# Fitting a minibinder around an arginine on a Variovorax protein

An arginine sits in a loop of the target, a nuclear transport factor 2 family protein from Variovorax, offering a positive charge beside a patch of valines and tyrosines. An 80-residue helical minibinder is modelled against this surface. All structures and binding outcomes here come from a predictive model, and none has been measured.

Target sequence: MPENFEARTERAPDADKAAVIAADDARLAAMCGNDLHALGQLLDDGLSYCHSTGAVEDKSQYLDALRSGRVKYVSMQRDIAHLGRWGACAVMQGTVGVTAEVAGQPYRTRAAFTATWVETHGAWRMAAWQATPSTHA

Starting binder: SPEEREKRRLLREAERLLKEYVRPAMQIYFSQGAKAANGAIDKAEEFVARFKELMRNPDIEKSRELIRMLREGIEEAKKQ

A model of the two together, with the target as the first chain:
């Protein structure tokens, strides 16, 4: 299990938090692999994806934007600053860096984020995303 | 030759301007979403296709035209 973000004498996340982190790792891998089927399984049908300016996309709009392949996610780095769980709901906060490619041209960006995950039918799915641009670590 | 040096110079300038043109389109994409950015991405794809053709078949006048179009697009983006 990849536990690359927070080194502790002993603190692997408990099993509930580990499952959420694994789901988010899978989401990042699906983004970078352009695997929209896998990505769709990791997004709640009620997804609200809020961009840093307040513009909101639902699940179908978000996936349609990615389906074109016009923006390629070359790599992503994510650091988790906070992860809490309350029953079937988890809230993850941290920073994410994206290296993207559009029309063969590189673009890099970083954001602070809050993501809400819900567990349905034994699987964790992202139900909300909010980002704010960040140039700091 | 002078002509070949000018062709290479123009291709380097066009490539530099392509990078500058794409930046605001991607800022819109990541801050507002794909729908807001689609028009700018359409233009970026058109310019890259023209640039790729010029890399295969360099041409001074077509390179100057592409550079002019890129500069106009960059200036237009600054006024938004």
């Amino acid at each position: 299990m990849p536990e690359n973000f927070e080194a502790r004498t002993e603190r692997a996340p408990d099993a509930d938090k580990a499952a959420v982190i694994a789901a988010d790792d899978a989401r990042l891998a699906a983004m970078c692999g352009n695997d929209l089927h896998a990505l769709g399984q990791l997004l709640d049908d009620g997804l609200s994806y809020c961009h840093s300016t307040g513009a909101v996309e639902d699940k179908s709009q978000y996936l349609d934007a990615l389906r074109s392949g016009r923006v390629k996610y070359v790599s992503m780095q994510r650091d988790i600053a906070h992860l809490g769980r309350w029953g079937a709901c988890a809230v993850m906060q941290g920073t994410v860096g994206v290296t993207a490619e559009v029309a063969g041209q590189p673009y890099r960006t970083r954001a602070a984020f809050t993501a809400t995950w819900v567990e349905t039918h034994g699987a964790w799915r992202m139900a909300a995303w909010q980002a704010t641009p960040s140039t700091h670590a | 030759s002078p002509e070949e040096r000018e062709k290479r110079r123009l291709l380097r300038e066009a490539e530099r301007l392509l990078k500058e043109y794409v930046r605001p389109a991607m800022q819109i994409y990541f801050s507002q979403g794909a729908k807001a950015a689609n028009g700018a991405i359409d233009k970026a794809e058109e310019f890259v296709a023209r640039f790729k053709e010029l890399m295969r078949n360099p041409d001074i006048e077509k390179s100057r035209e592409l550079i002019r179009m890129l500069r106009e697009g960059i200036e237009e983006a600054k006024k938004q």

The arginine is the target's R70, and the binder's helix 2 meets it with N38, I41, D42 and E45. Helix 1 lies across the target's V71, Y73 and Y107 and reaches the loop holding T53. Each step makes one or more substitutions in the best design so far, the incumbent, and is compared with it. Substitutions always refer to the binder.

## The arginine loop and its neighbors

What does V22→F + D42→E do? The binder's V22 rests against the target's Q105, and D42 forms a salt bridge with R70.

Prediction: computed binding goes down. F22 adds contact with the target's V102, and E42 keeps the salt bridge while also packing against R70. The contacts do not explain the loss, and neither substitution can be singled out.

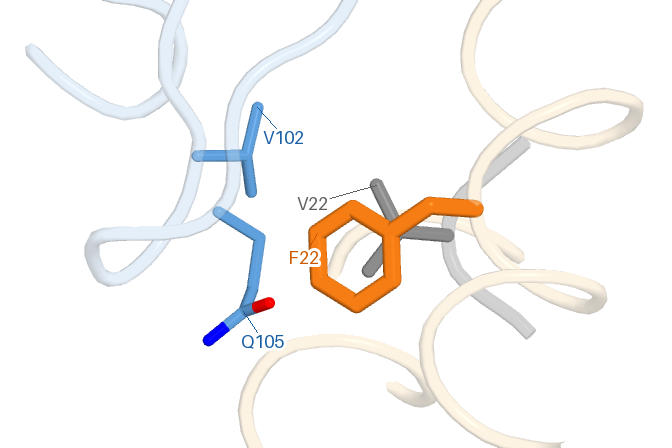
V22→F beside the target's V102 and Q105, with the old side chain in gray, the new one in orange and target residues in blue. Here and below, any dashes link polar atoms that lie close in one sampled model; the text counts only contacts that most of the models share.

How does Y29→N fare? This tyrosine on helix 1 leans on the target's V71.

Prediction: the variant is a much poorer predicted binder. The model cannot place it on the target with confidence. Asparagine is short and polar, so it probably fails to cover the nonpolar surface that the ring buries.

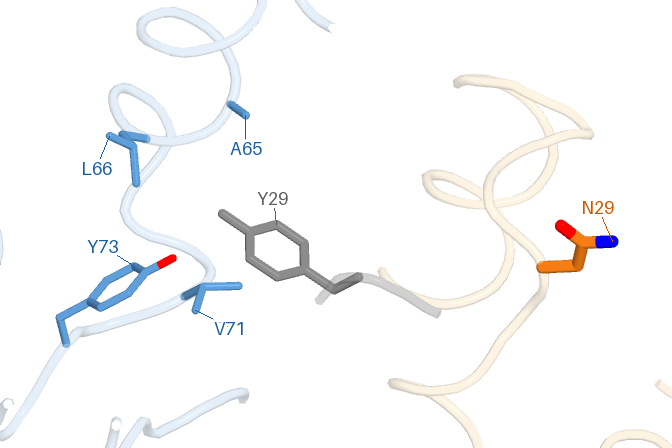
Y29→N, overlaid on the earlier design's pose, with the target's A65, L66, V71 and Y73.

What follows from D42→P, which replaces an aspartate paired with the target's R70?

Prediction: the substitution is expected to reduce affinity. No reliable bound arrangement emerges. Proline removes the negative charge and lacks the backbone NH that a helix uses for hydrogen bonding, so either a lost salt bridge or a distorted helix 2 could be responsible.

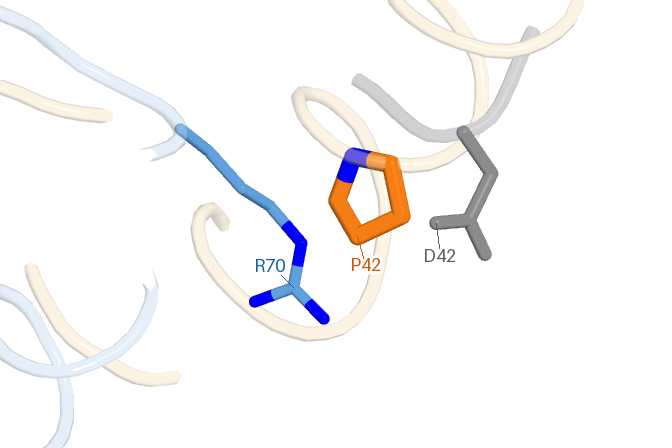
D42→P and the target's R70.

And N38→V? The asparagine makes a hydrogen bond to the same target arginine.

Prediction: computed binding is essentially unchanged. Valine only grazes R70, which suggests that this hydrogen bond is dispensable while D42 and E45 still face the charge. The starting design remains the incumbent.

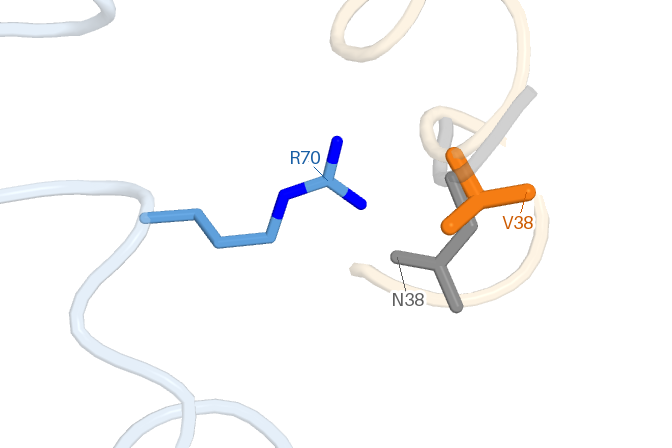
N38→V and the target's R70.

## The helical scaffold and the T53 loop

What happens with P24→A + G73→A? The proline lies in the binder's helix 1 and the glycine in its helix 3, and neither keeps a steady contact with the target.

Prediction: the variant is predicted to bind far more tightly, and it becomes the incumbent. The alanines make no lasting target contacts either. Proline tends to kink a helix and glycine to loosen one, whereas alanine suits helices well, so a steadier scaffold is the likely explanation. How the gain divides between the two is unknown.

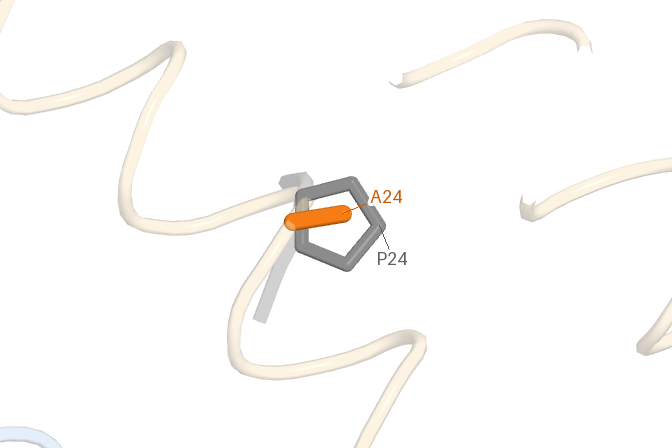
P24→A, with no target residue near enough to draw.

Where does S31→I + E45→Q lead? The binder's S31 hydrogen-bonds to the backbone of the target's S52 and T53, and E45 makes a salt bridge with R70.

Prediction: the predicted effect is negative. I31 retains the backbone bonds and reaches the target's P133, and the binder's N38 now packs against R70. Q45 touches the target's A103 but has no salt bridge. Losing that charge pair is a plausible cost, though the isoleucine may also contribute.

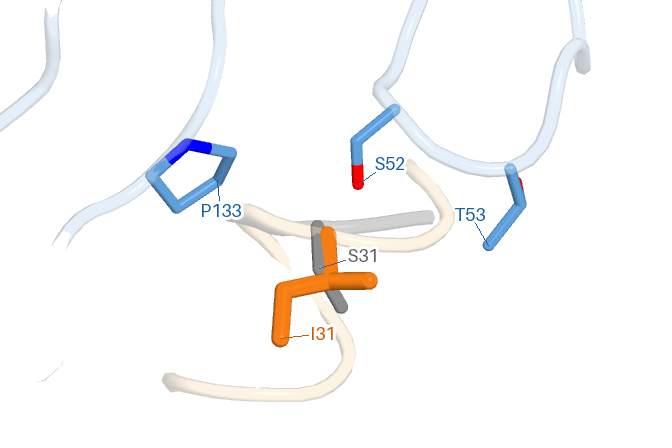
S31→I with the target's S52, T53 and P133.

What about R71→E, a charge reversal on the binder's helix 3 at a position with no steady target contact?

Prediction: the variant is about as good a predicted binder as the incumbent, which stays. The glutamate also keeps clear of the target, so the sign of this charge seems to matter little.

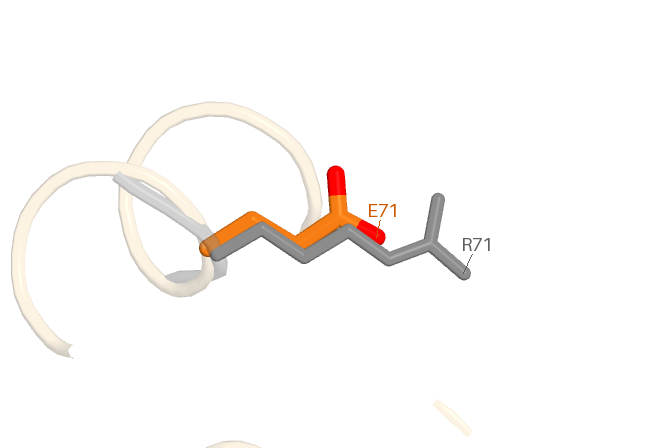
The binder's R71→E, with no target residue within drawing range.

## The V102 patch and helix 2

How does the interface respond to M26→I? The methionine fits among the target's V71, V102 and Y107.

Prediction: the variant is predicted to bind more weakly. I26 still meets V102 and Y107 but no longer reaches V71. Nearby, the binder's V22 picks up V102, while its Q27 loses Y107. Both side chains are hydrophobic, so shape is the likely issue: long, flexible methionine spans a gap that shorter, branched isoleucine cannot.

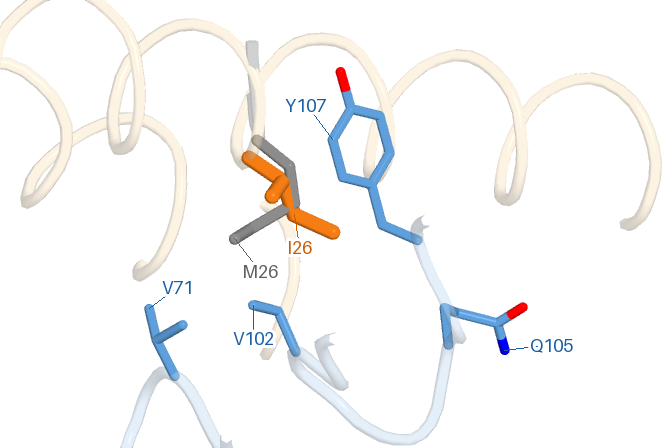
M26→I among the target's V71, V102, Q105 and Y107.

What comes of A34→P + D42→K? A34, early in helix 2, sits against the target's A65, and D42 pairs with R70.

Prediction: computed binding goes down sharply. P34 still touches A65, and K42 lies against R70 without a salt bridge. Placing one positive charge beside another is the likeliest problem, although strain from the proline cannot be excluded.

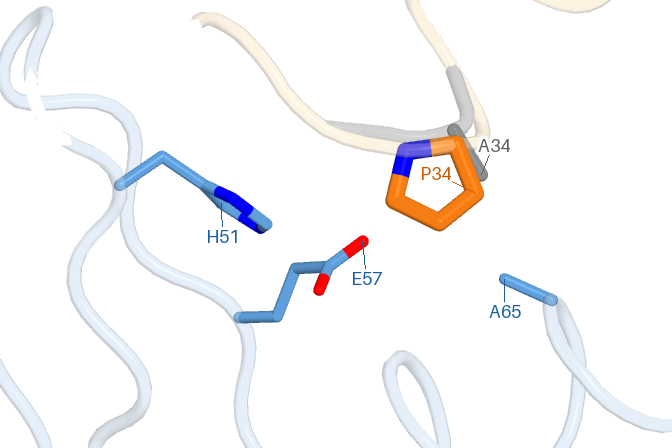
A34→P with the target's H51, E57 and A65.

What is the effect of R56→E? This arginine on the binder's helix 2 has no persistent partner on the target.

Prediction: the substitution is expected to leave affinity about the same, and the incumbent is retained. E56 finds no partner either, probably because it lies too far from the interface to matter.

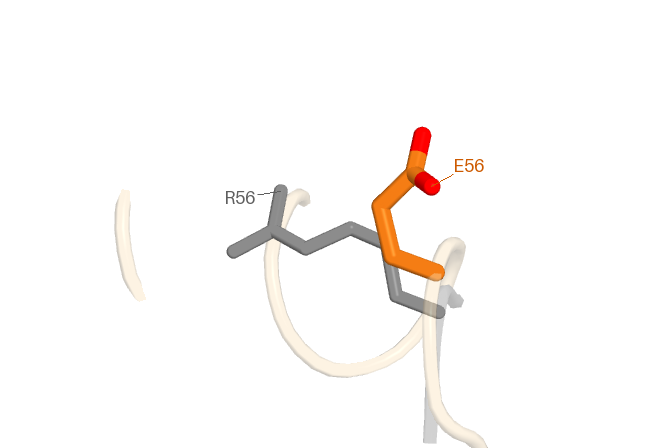
R56→E, with no target residue close enough to show.

How does A44→L turn out? The alanine, on helix 2, just brushes the target's A103.

Prediction: the substitution is expected to enhance affinity, and this variant takes over as the incumbent. L44 packs against the target's V102 and A103. The binder's V48 gains contact with Q105, while its Q27 loses Y107. Leucine suits a helix and appears to fill nonpolar space that alanine leaves open.

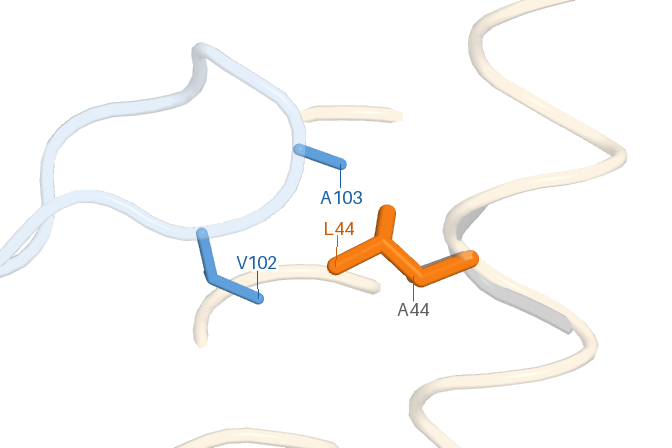
A44→L beside the target's V102 and A103.

## The aromatic contacts and the turn between helices

What does F30→Y + V48→I bring? The binder's F30 nestles among the target's Y73, V98, A100, Y107 and T109, while V48 touches A103 and Q105.

Prediction: the result is a poorer predicted binder. Y30 hydrogen-bonds to the target's Y73 and makes a backbone hydrogen bond with H51, but loses its packing on V98 and A100. I48 keeps the valine's partners, and the binder's N38 gains a backbone hydrogen bond with R70. The added hydroxyl may shift the ring off its nonpolar seat, though this step does not separate the two substitutions.

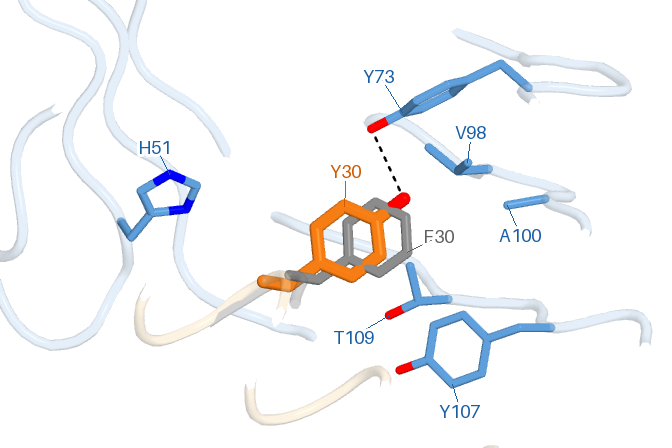
F30→Y with the target's H51, Y73, V98, A100, Y107 and T109.

How about Y29→W + Q32→G? In the incumbent, Y29 packs on the target's V71 and hydrogen-bonds to Y73, and Q32 rests on T53.

Prediction: computed binding goes down. W29 keeps both interactions and adds the target's A65, but G32 only skims H51, T53 and A55. On helix 2, I41 loses the target's V102 and L44 loses A103. The larger ring may nudge the binder out of position, or the glycine may loosen the end of helix 1.

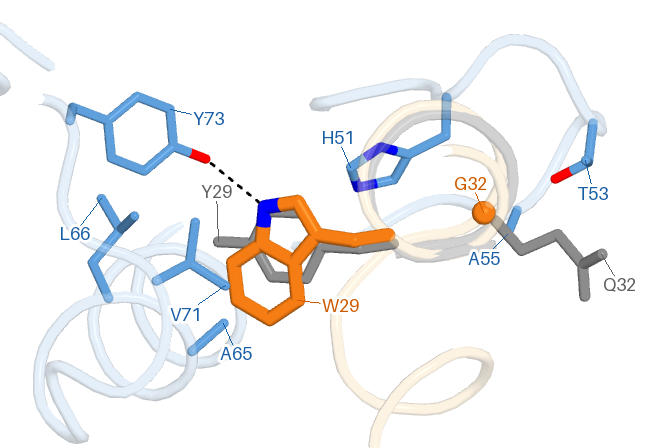
Y29→W + Q32→G with the target's H51, T53, A55, A65, L66, V71 and Y73.

What happens under G33→L + V48→M? G33, in the binder's turn between helices 1 and 2, lightly touches the target's H51 and E57. V48 lies against A103 and Q105.

Prediction: the variant is predicted to bind far more weakly. Its position on the target is too uncertain to read contacts from. Glycine permits tight turns and takes little room, so leucine could distort the turn or crowd the target, but methionine may share the responsibility.

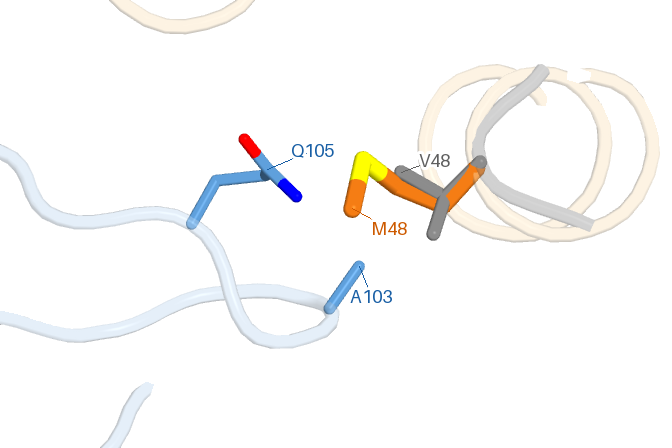
V48→M, superimposed on the earlier design's pose, with the target's A103 and Q105.

What does S31→T do? The binder's serine hydrogen-bonds to the backbone of the target's T53.

Prediction: the predicted effect is neutral, and the incumbent stands. T31 preserves those bonds and adds a backbone link to the target's S52. Serine, threonine and isoleucine all keep backbone-to-backbone bonding here, suggesting that this contact depends mainly on where the main chain sits.

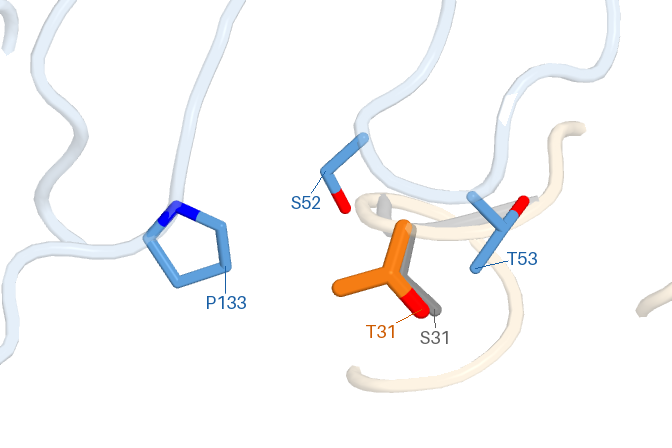
S31→T with the target's S52, T53 and P133.

How does F30→I + D42→Y fare? F30 fills the hollow between the target's Y73, V98, A100, Y107 and T109, and D42 is paired with R70.

Prediction: the substitutions are expected to reduce affinity greatly. I30 gives up the ring's packing partners, instead touching the target's P133 and making a backbone hydrogen bond with H51. Y42 packs on R70 and hydrogen-bonds to it, but carries no charge, and the binder's E45 loses its salt bridge too. Both the aromatic packing and the charge pairing are disrupted, and either could account for the drop.

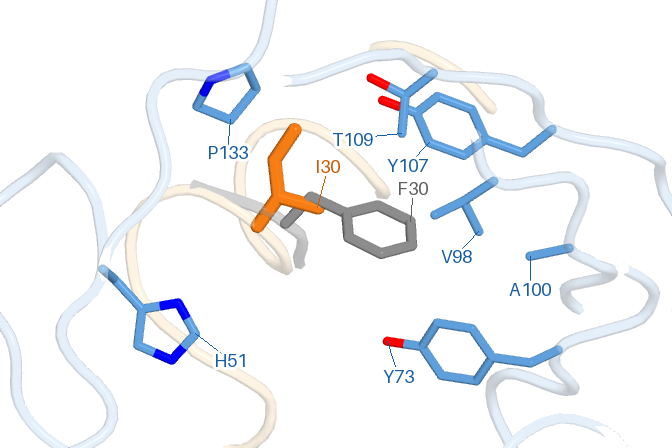
F30→I with the target's H51, Y73, V98, A100, Y107, T109 and P133.

## The whole interface

The best design carries P24→A + G73→A + A44→L. It is a much better predicted binder than the starting design, and its interface is modelled with confidence.

Final binder: SPEEREKRRLLREAERLLKEYVRAAMQIYFSQGAKAANGAIDKLEEFVARFKELMRNPDIEKSRELIRMLREAIEEAKKQ

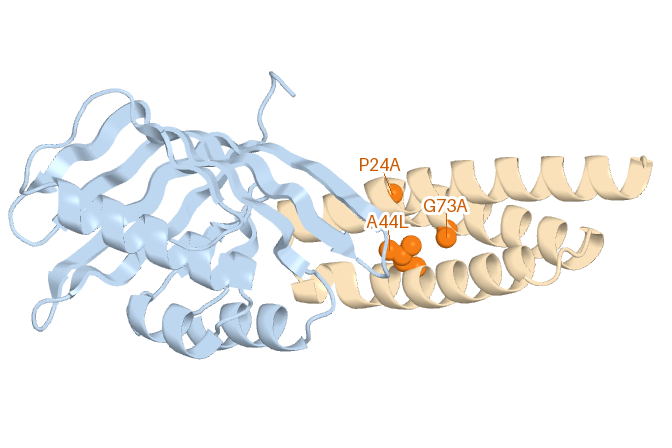
The final complex, with the target in pale blue, the binder in pale orange and side chains that differ from the start as orange spheres.

The predictions favor a binder that covers the target's nonpolar patch with well-fitted side chains. That means a long, flexible methionine at 26 to reach V71, a large ring at 29 with tyrosine preferred, and leucine at 44 against V102 and A103. Phenylalanine at 30, seated on V98 and A100, also looks worth keeping, though it is only ever replaced alongside another residue.

Opposite the target's R70, the predictions favor the acidic pair D42 and E45. Every variant that alters either is a poorer predicted binder, although only D42→P is tested alone. Binder position 31 accepts serine or threonine beside the target's T53, position 38 tolerates valine, and charge reversals at 56 and 71 make little difference.

The modelled results argue against a small polar residue at 29, isoleucine at 26 and proline at 42, and less directly against positive charge facing R70 or bulk in the turn at 33. They also favor sound helices: the largest predicted gain comes from putting alanine at binder positions 24 and 73 together, where neither holds a steady contact with the target.